The target is the copper chaperone PCu(A)C from Shimia, possibly a single domain of it.

Target sequence: MITRRAFILAGLATPLAAAAHDGHSHLPVTVAAEGRIVRGGGVVVTLTTFNSTHAPVTLSGVAVQGAEVTAFAPVLVAPGSVNEAEIHLGFQGDVPKSFFITLDFGDQGNGPVAVVM

Starting binder sequence: QVESVEKRREQIRKNLKRVMRYQFRWQREQAHSGGGDADRERERRVDRAFRRMLRIFALRLLAADLAQQ

Every structure and binding outcome here is a computational prediction, and none comes from an assay.

## Candidate 1: positions 50, 52 and 60

Does changing phenylalanine 50 to leucine, arginine 52 to leucine and arginine 60 to glycine weaken the binder?

Prediction: Yes, it is weaker. In the starting design, our current lead, binder Phe50 rests against the target's own Phe50 and Val82. Binder Arg52 forms salt bridges with target Glu34 and Glu84, and Arg60 lies against target Val116. The candidate has no reliable placement. Leucine cannot make salt bridges and glycine tends to loosen helices, so either could contribute.

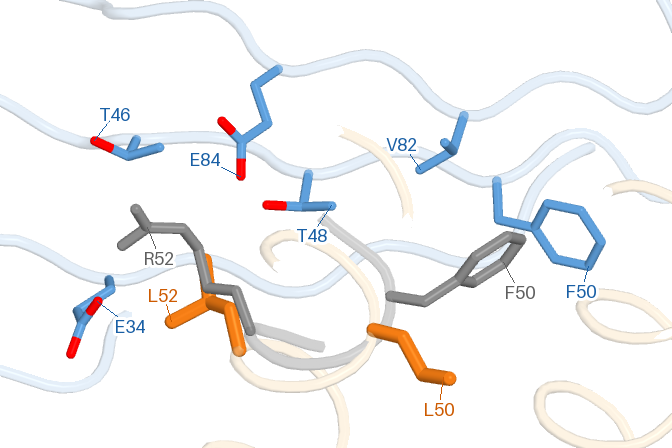
Arginine 52 to leucine and phenylalanine 50 to leucine on the earlier pose, with old side chains gray, new ones orange, and target residues, including Glu34, Phe50, Val82 and Glu84, blue. In every panel, a dashed line is a polar contact in that particular model; the text goes by what most predictions agree on, which may be fewer bonds.

## Candidate 2: position 3

Would glutamate 3 to alanine help or hurt the interaction?

Prediction: Neither, really. The binder shifts on the target, but neither side chain at this spot near the start of the first helix makes a lasting contact.

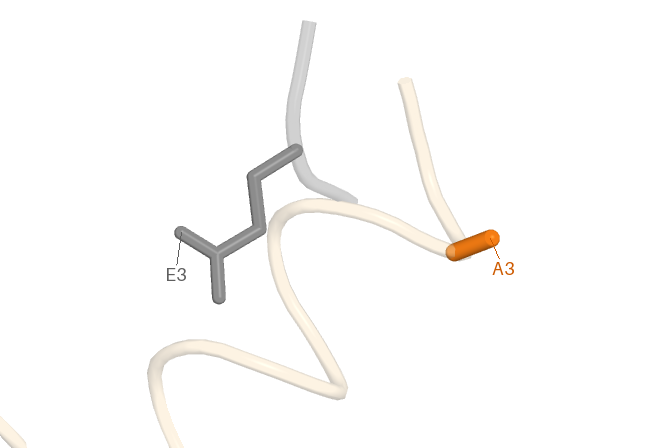
Glutamate 3 to alanine, with the old binder overlaid on the new pose and no target residue close enough to draw.

## Candidate 3: position 7

If lysine 7 to arginine were the only change, would binding remain the same?

Prediction: Yes, about the same. Binder Lys7 only grazes target His24. Arginine keeps the positive charge and finds no steady partner.

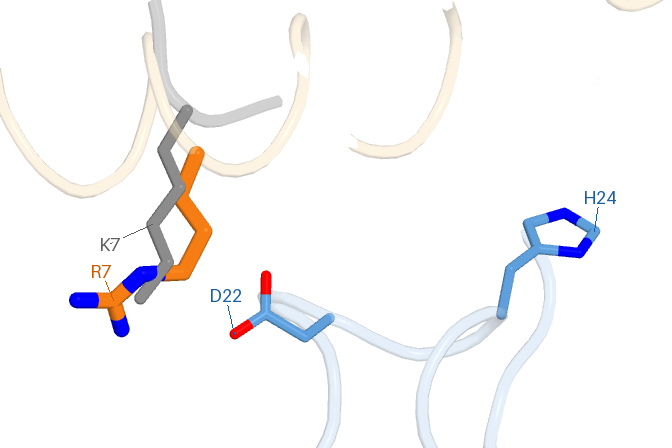
Lysine 7 to arginine near target Asp22 and His24.

## Candidate 4: positions 37, 39 and 60

Briefly, what do aspartate 37 to serine, aspartate 39 to arginine and arginine 60 to leucine do to binding?

Prediction: They impair it severely. Neither binder aspartate holds the target, while Arg60 meets target Val116. The candidate cannot be placed with confidence. Aspartates can stabilize the start of a helix, so losing these two may unsettle the second helix, but their effect cannot be separated from the leucine's.

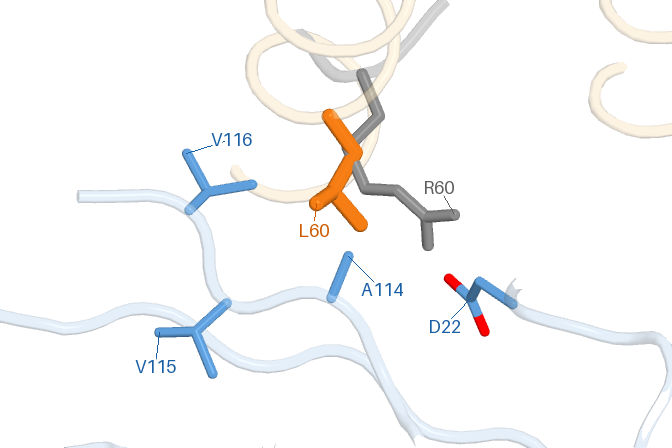
Arginine 60 to leucine on the earlier pose, near target Ala114, Val115 and Val116.

## Candidate 5: positions 8 and 60

Do arginine 8 to phenylalanine and arginine 60 to asparagine make a weaker binder?

Prediction: No, a much stronger one. Binder Arg8 has no steady partner, whereas Phe8 nestles against target Leu16, Phe100 and Ala114. Asn60 only brushes target Ala114 and Val116. The pose shifts, and binder Ala49 loses touch with target Glu84.

An aromatic ring covering a nonpolar patch is the likeliest source of the gain, though the two substitutions arrive together. Both carry forward in the new lead.

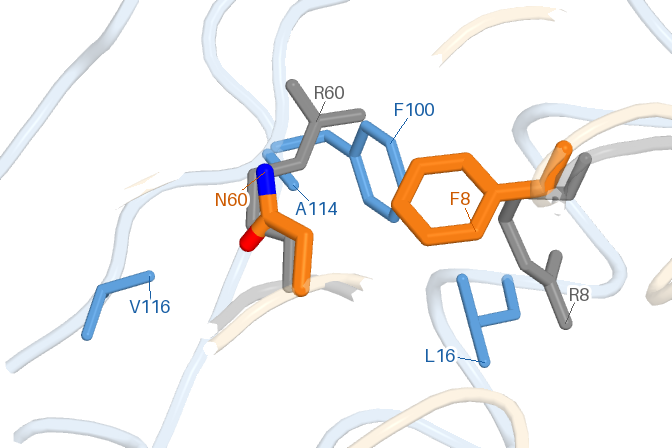
Arginine 8 to phenylalanine and arginine 60 to asparagine near target Leu16, Phe100, Ala114 and Val116, with the old binder overlaid on the new pose.

## Candidate 6: positions 8 and 22

Would phenylalanine 8 to methionine and tyrosine 22 to phenylalanine help or hurt?

Prediction: Hurt. Met8 keeps none of the ring's contacts with target Leu16, Phe100 and Ala114. Binder Phe22 still meets target Phe50 and also reaches Gly80. That points to position 8, where flexible methionine may be a poor stand-in for a flat ring, although the missing tyrosine hydroxyl could also matter.

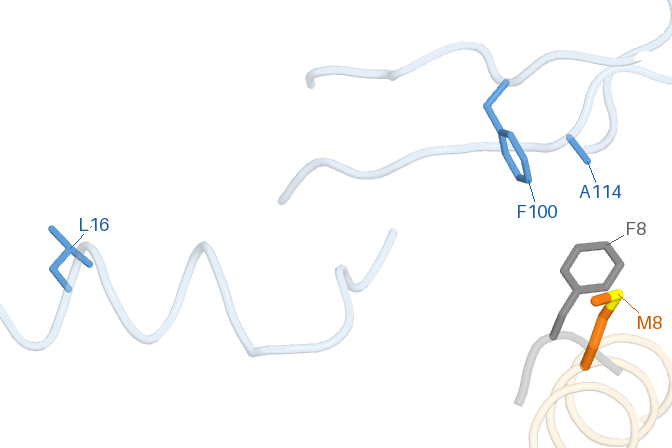
Phenylalanine 8 to methionine beside target Leu16, Phe100 and Ala114.

## Candidate 7: positions 18, 22 and 60

With arginine 18 to serine, tyrosine 22 to isoleucine and asparagine 60 to alanine, would binding remain the same?

Prediction: No, it would drop sharply. Short Ser18 loses the arginine's hydrogen bond to target Thr30. Binder Ile22 still touches target Phe50, and Ala60 sits against target Val116.

The binder also moves. Its Phe8, Gln11 and Trp26 gain contacts, but Phe8, Asn15 and Phe50 let go of target Leu16, Thr30 and Val82, respectively. Losing the grip on Thr30 is one plausible cause.

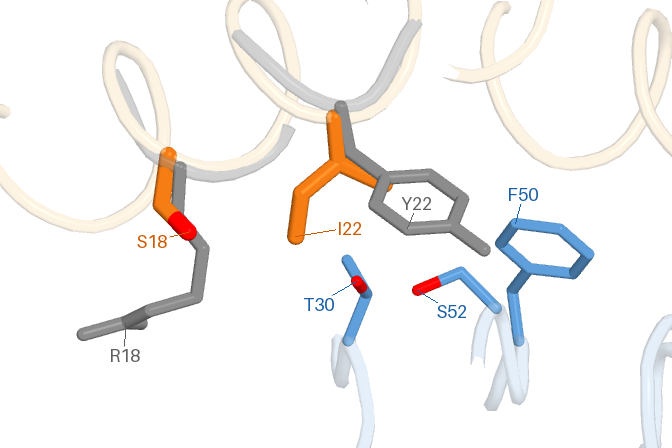
Tyrosine 22 to isoleucine and arginine 18 to serine near target Thr30, Phe50 and Ser52, with the old binder overlaid on the new pose.

## Candidate 8: positions 15 and 55

In short, how do asparagine 15 to tyrosine and arginine 55 to histidine affect binding?

Prediction: They impair it greatly. In the current lead, binder Asn15 fits against target Thr30 and Arg55 pairs with target Glu34. No dependable binding arrangement emerges for the candidate. Tyrosine may crowd Thr30, and histidine, shorter and mostly uncharged, is unlikely to sustain the salt bridge.

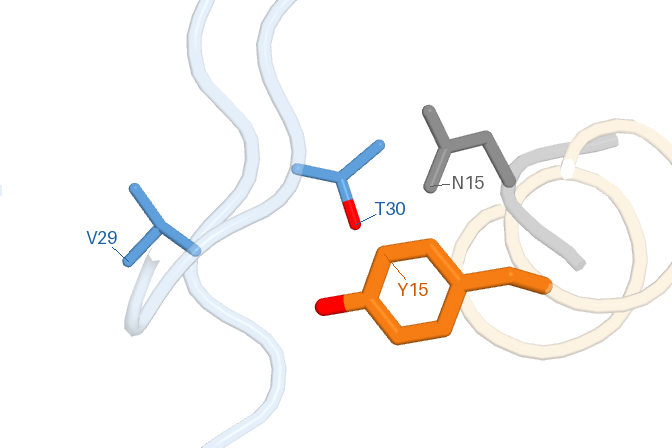
Asparagine 15 to tyrosine on the earlier pose, beside target Val29 and Thr30.

## Candidate 9: positions 55 and 56

Do arginine 55 to tyrosine and isoleucine 56 to tyrosine weaken the binder?

Prediction: Yes, by a wide margin. Binder Ile56 normally lies along a target strand at Ala32, Ala33 and Glu34, next to the Arg55 salt bridge. With two tyrosines, the placement becomes uncertain. The charge pairing is again removed, and a bulky ring may not fit where isoleucine does.

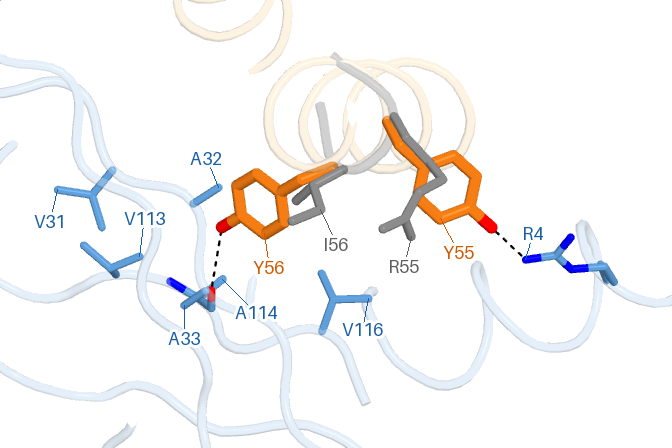
Isoleucine 56 to tyrosine and arginine 55 to tyrosine, with target residues including Val31, Ala32, Ala33 and Val116.

## Candidate 10: position 62

Would leucine 62 to phenylalanine help or hurt?

Prediction: Hurt. Neither side chain at this position late in the second helix stays in touch with the target, so the contacts do not explain the loss.

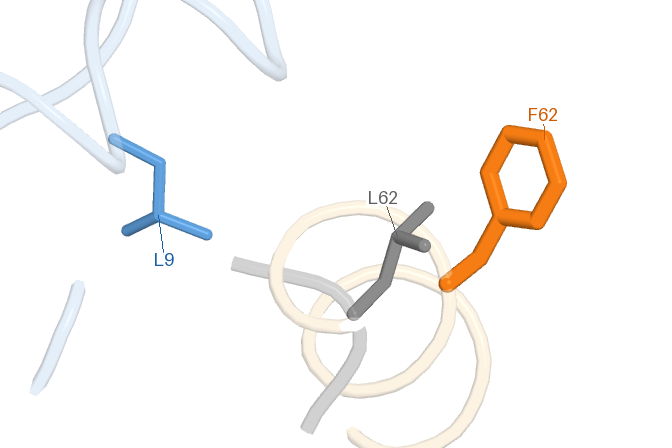
Leucine 62 to phenylalanine near target Leu9.

## Candidate 11: position 7

If lysine 7 to arginine were the only difference from the current lead, now carrying Phe8 and Asn60, would binding remain the same?

Prediction: Yes, essentially. Binder Lys7 has no regular partner here, and Arg7 merely skims target Ala20, apparently too lightly to matter.

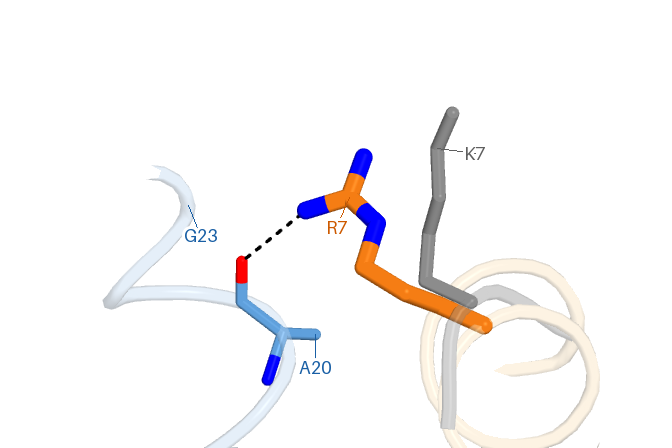
Lysine 7 to arginine near target Ala20 and Gly23.

## Candidate 12: positions 1, 5 and 7

Briefly, what do glutamine 1 to serine, valine 5 to leucine and lysine 7 to arginine do to binding?

Prediction: They improve it. None of the old side chains holds the target. Now Leu5 reaches target Leu16, the helix residue that binder Phe8 also meets, while Ser1 and Arg7 brush target Ala17 and Ala20.

Since Arg7 alone changes little, the longer nonpolar reach of Leu5 is the most plausible explanation, though it is not tested separately. All three substitutions join the lead.

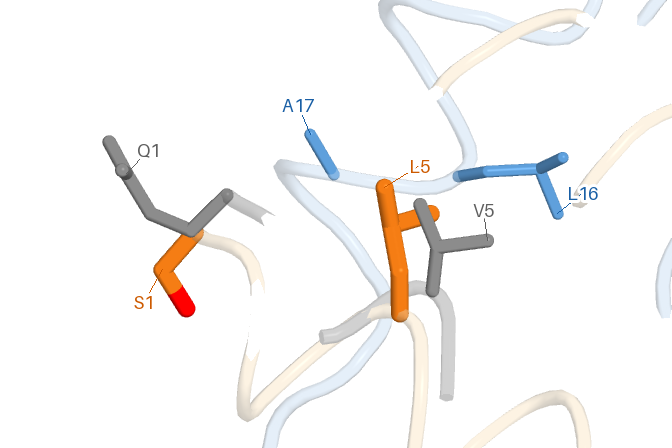
Glutamine 1 to serine and valine 5 to leucine beside target Leu16 and Ala17.

## Candidate 13: position 49

Does alanine 49 to leucine make a weaker binder?

Prediction: No, a stronger one. Binder Ala49 touches only target Val82, while leucine spans Thr48, Val82, Asn83 and Glu84. Elsewhere, binder Arg52 gains a hydrogen bond to target Thr48, Val46 meets target Val82, and Arg18 meets target Phe50.

This single substitution earns the credit, probably by filling spare room over the target's strands. It carries forward into the lead.

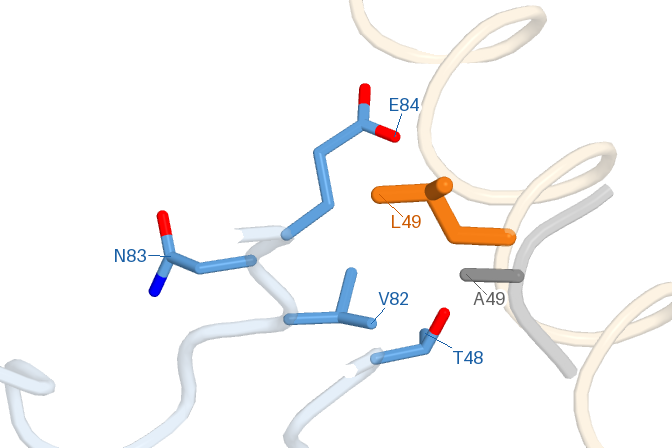
Alanine 49 to leucine against target Thr48, Val82, Asn83 and Glu84.

## Candidate 14: position 45

Would arginine 45 to tyrosine help or hurt?

Prediction: Hurt, badly. Binder Arg45 makes a hydrogen bond to the backbone of target Val82, and with tyrosine the model finds no convincing placement. Arginine's long, flexible side chain can donate to an exposed backbone oxygen in a way that a rigid ring probably cannot copy.

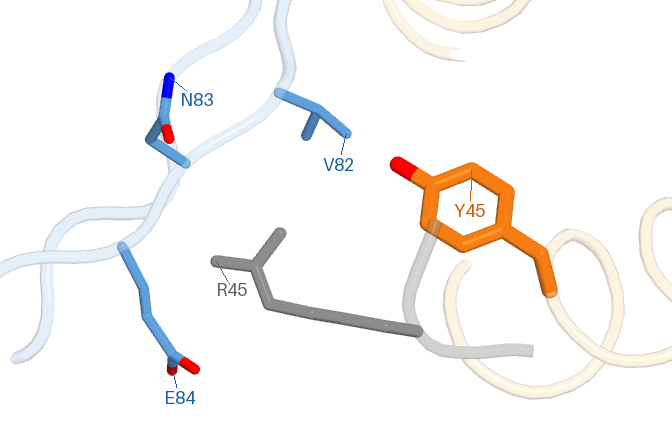
Arginine 45 to tyrosine on the earlier pose, near target Val82, Asn83 and Glu84.

## Candidate 15: position 29

If glutamate 29 to alanine were the only change, would binding remain the same?

Prediction: Yes, roughly. Neither side chain engages the target. Binder Arg18 slips off target Phe50, and Tyr22 loses a hydrogen bond to the backbone of target Gly80, suggesting that neither contact is essential.

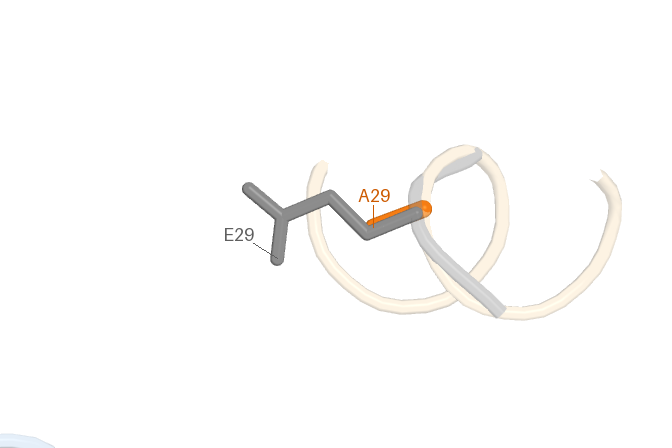
Glutamate 29 to alanine, with no target residue close enough to draw.

## Candidate 16: positions 22 and 57

In short, how do tyrosine 22 to glutamine and phenylalanine 57 to alanine affect binding?

Prediction: They impair it severely. In the current lead, binder Tyr22 leans on target Phe50 and bonds to the Gly80 backbone, while Phe57 covers target Thr30, Val31 and Ala32. Without the two rings, the binder has no credible placement. Lost nonpolar coverage is a likely reason, though each ring's share is unknown.

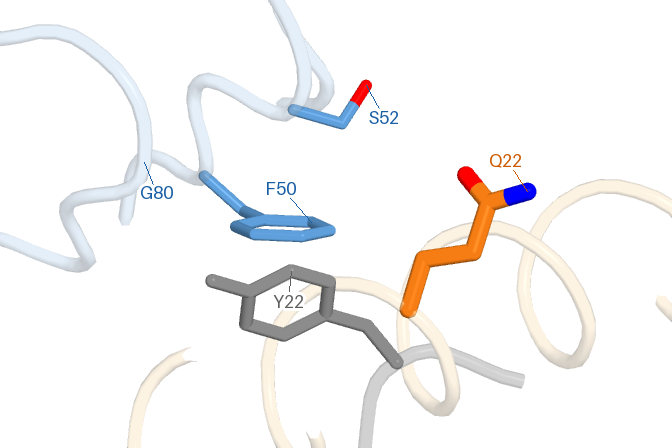
Tyrosine 22 to glutamine on the earlier pose, near target Phe50, Ser52 and Gly80.

## Candidate 17: positions 59 and 66

Do leucine 59 to glutamate and leucine 66 to glutamate weaken the binder?

Prediction: No, binding is about unchanged. Binder Leu59 rests on target Val116, which Glu59 only grazes. Position 66 trades a faint contact with target Leu9 for one with target Arg5, and binder Tyr22 loses its backbone hydrogen bond. These positions seem peripheral enough to accept charge. The current lead stays as it is.

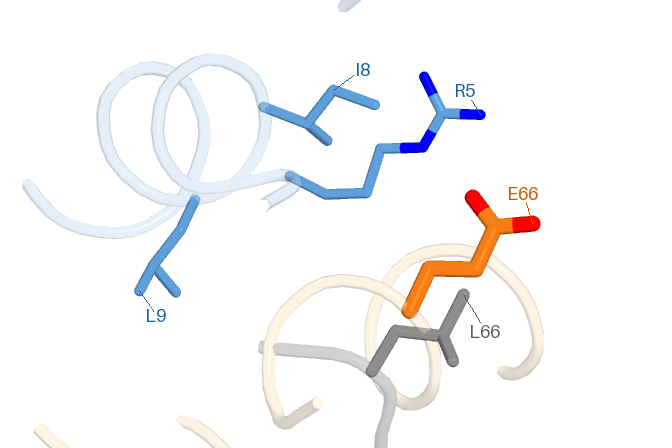
Leucine 66 to glutamate near target Arg5, Ile8 and Leu9.

## Candidate 18: positions 22, 52 and 66

Would tyrosine 22 to glutamine, arginine 52 to glutamine and leucine 66 to lysine help or hurt?

Prediction: Hurt, a great deal. The candidate cannot be reliably positioned. It gives up the binder's ring against target Phe50, along with Arg52, which bonds to target Thr48 and forms a salt bridge with Glu84. Neutral glutamine cannot replace that charge. Binder Leu66 only skims target Leu9, so the first two substitutions are the likelier causes.

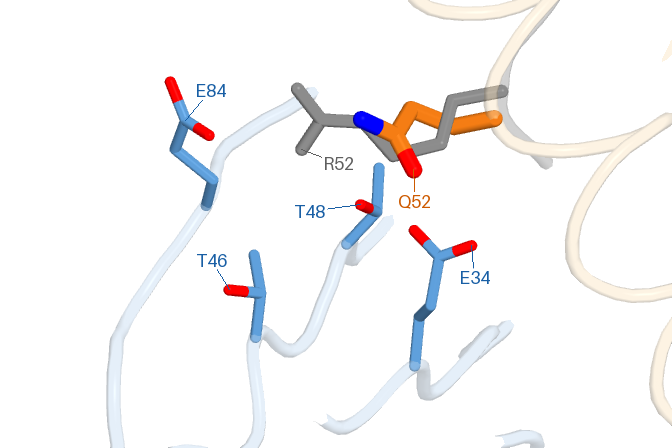
Arginine 52 to glutamine on the earlier pose, near target Glu34, Thr46, Thr48 and Glu84.

## What this target wants

The best design is candidate 13, with a confidently modelled interface and far stronger predicted binding than the start. It carries Ser1, Leu5, Arg7, Phe8, Leu49 and Asn60.

Final binder sequence: SVESLERFREQIRKNLKRVMRYQFRWQREQAHSGGGDADRERERRVDRLFRRMLRIFALNLLAADLAQQ

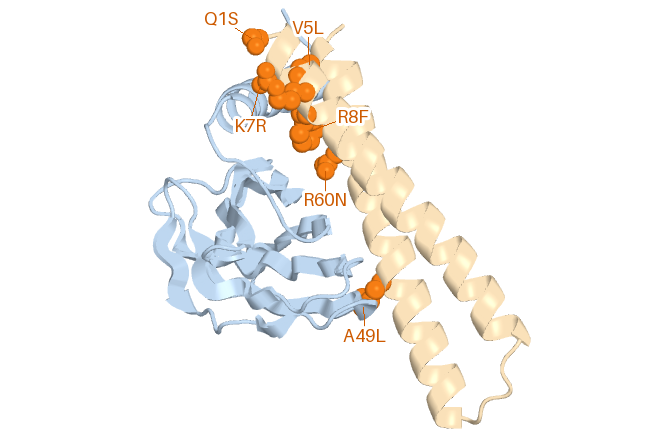
The final complex, with the target pale blue, the binder pale orange and side chains that differ from the start as orange spheres.

The predictions favor nonpolar coverage of two regions. Binder Leu5 and Phe8 meet the target's helical Leu16, with the ring also reaching Ala114. Over the target's strands, binder Leu49 and Phe50 cover Val82, while Met53, Ile56 and Phe57 cover the stretch from Thr30 to Glu34. An aromatic ring at binder position 22 suits target Phe50. Leucine at 49 is the one gain traced to a single substitution.

They also favor keeping the binder's arginines around that core: Arg45 for the backbone of target Val82, Arg52 for Thr48 and Glu84, Arg55 for Glu34, and Arg18 for Thr30. Every candidate that replaces one has weaker predicted binding, although only Arg45 is tested alone.

Binder positions 3, 7, 29, 59 and 66 tolerate the changes tried in the models. The predictions argue against tyrosine at 45 and phenylalanine at 62 and, less certainly because the substitutions come in groups, against bulky rings at 15 and 56 or removing the rings at 8, 22, 50 and 57.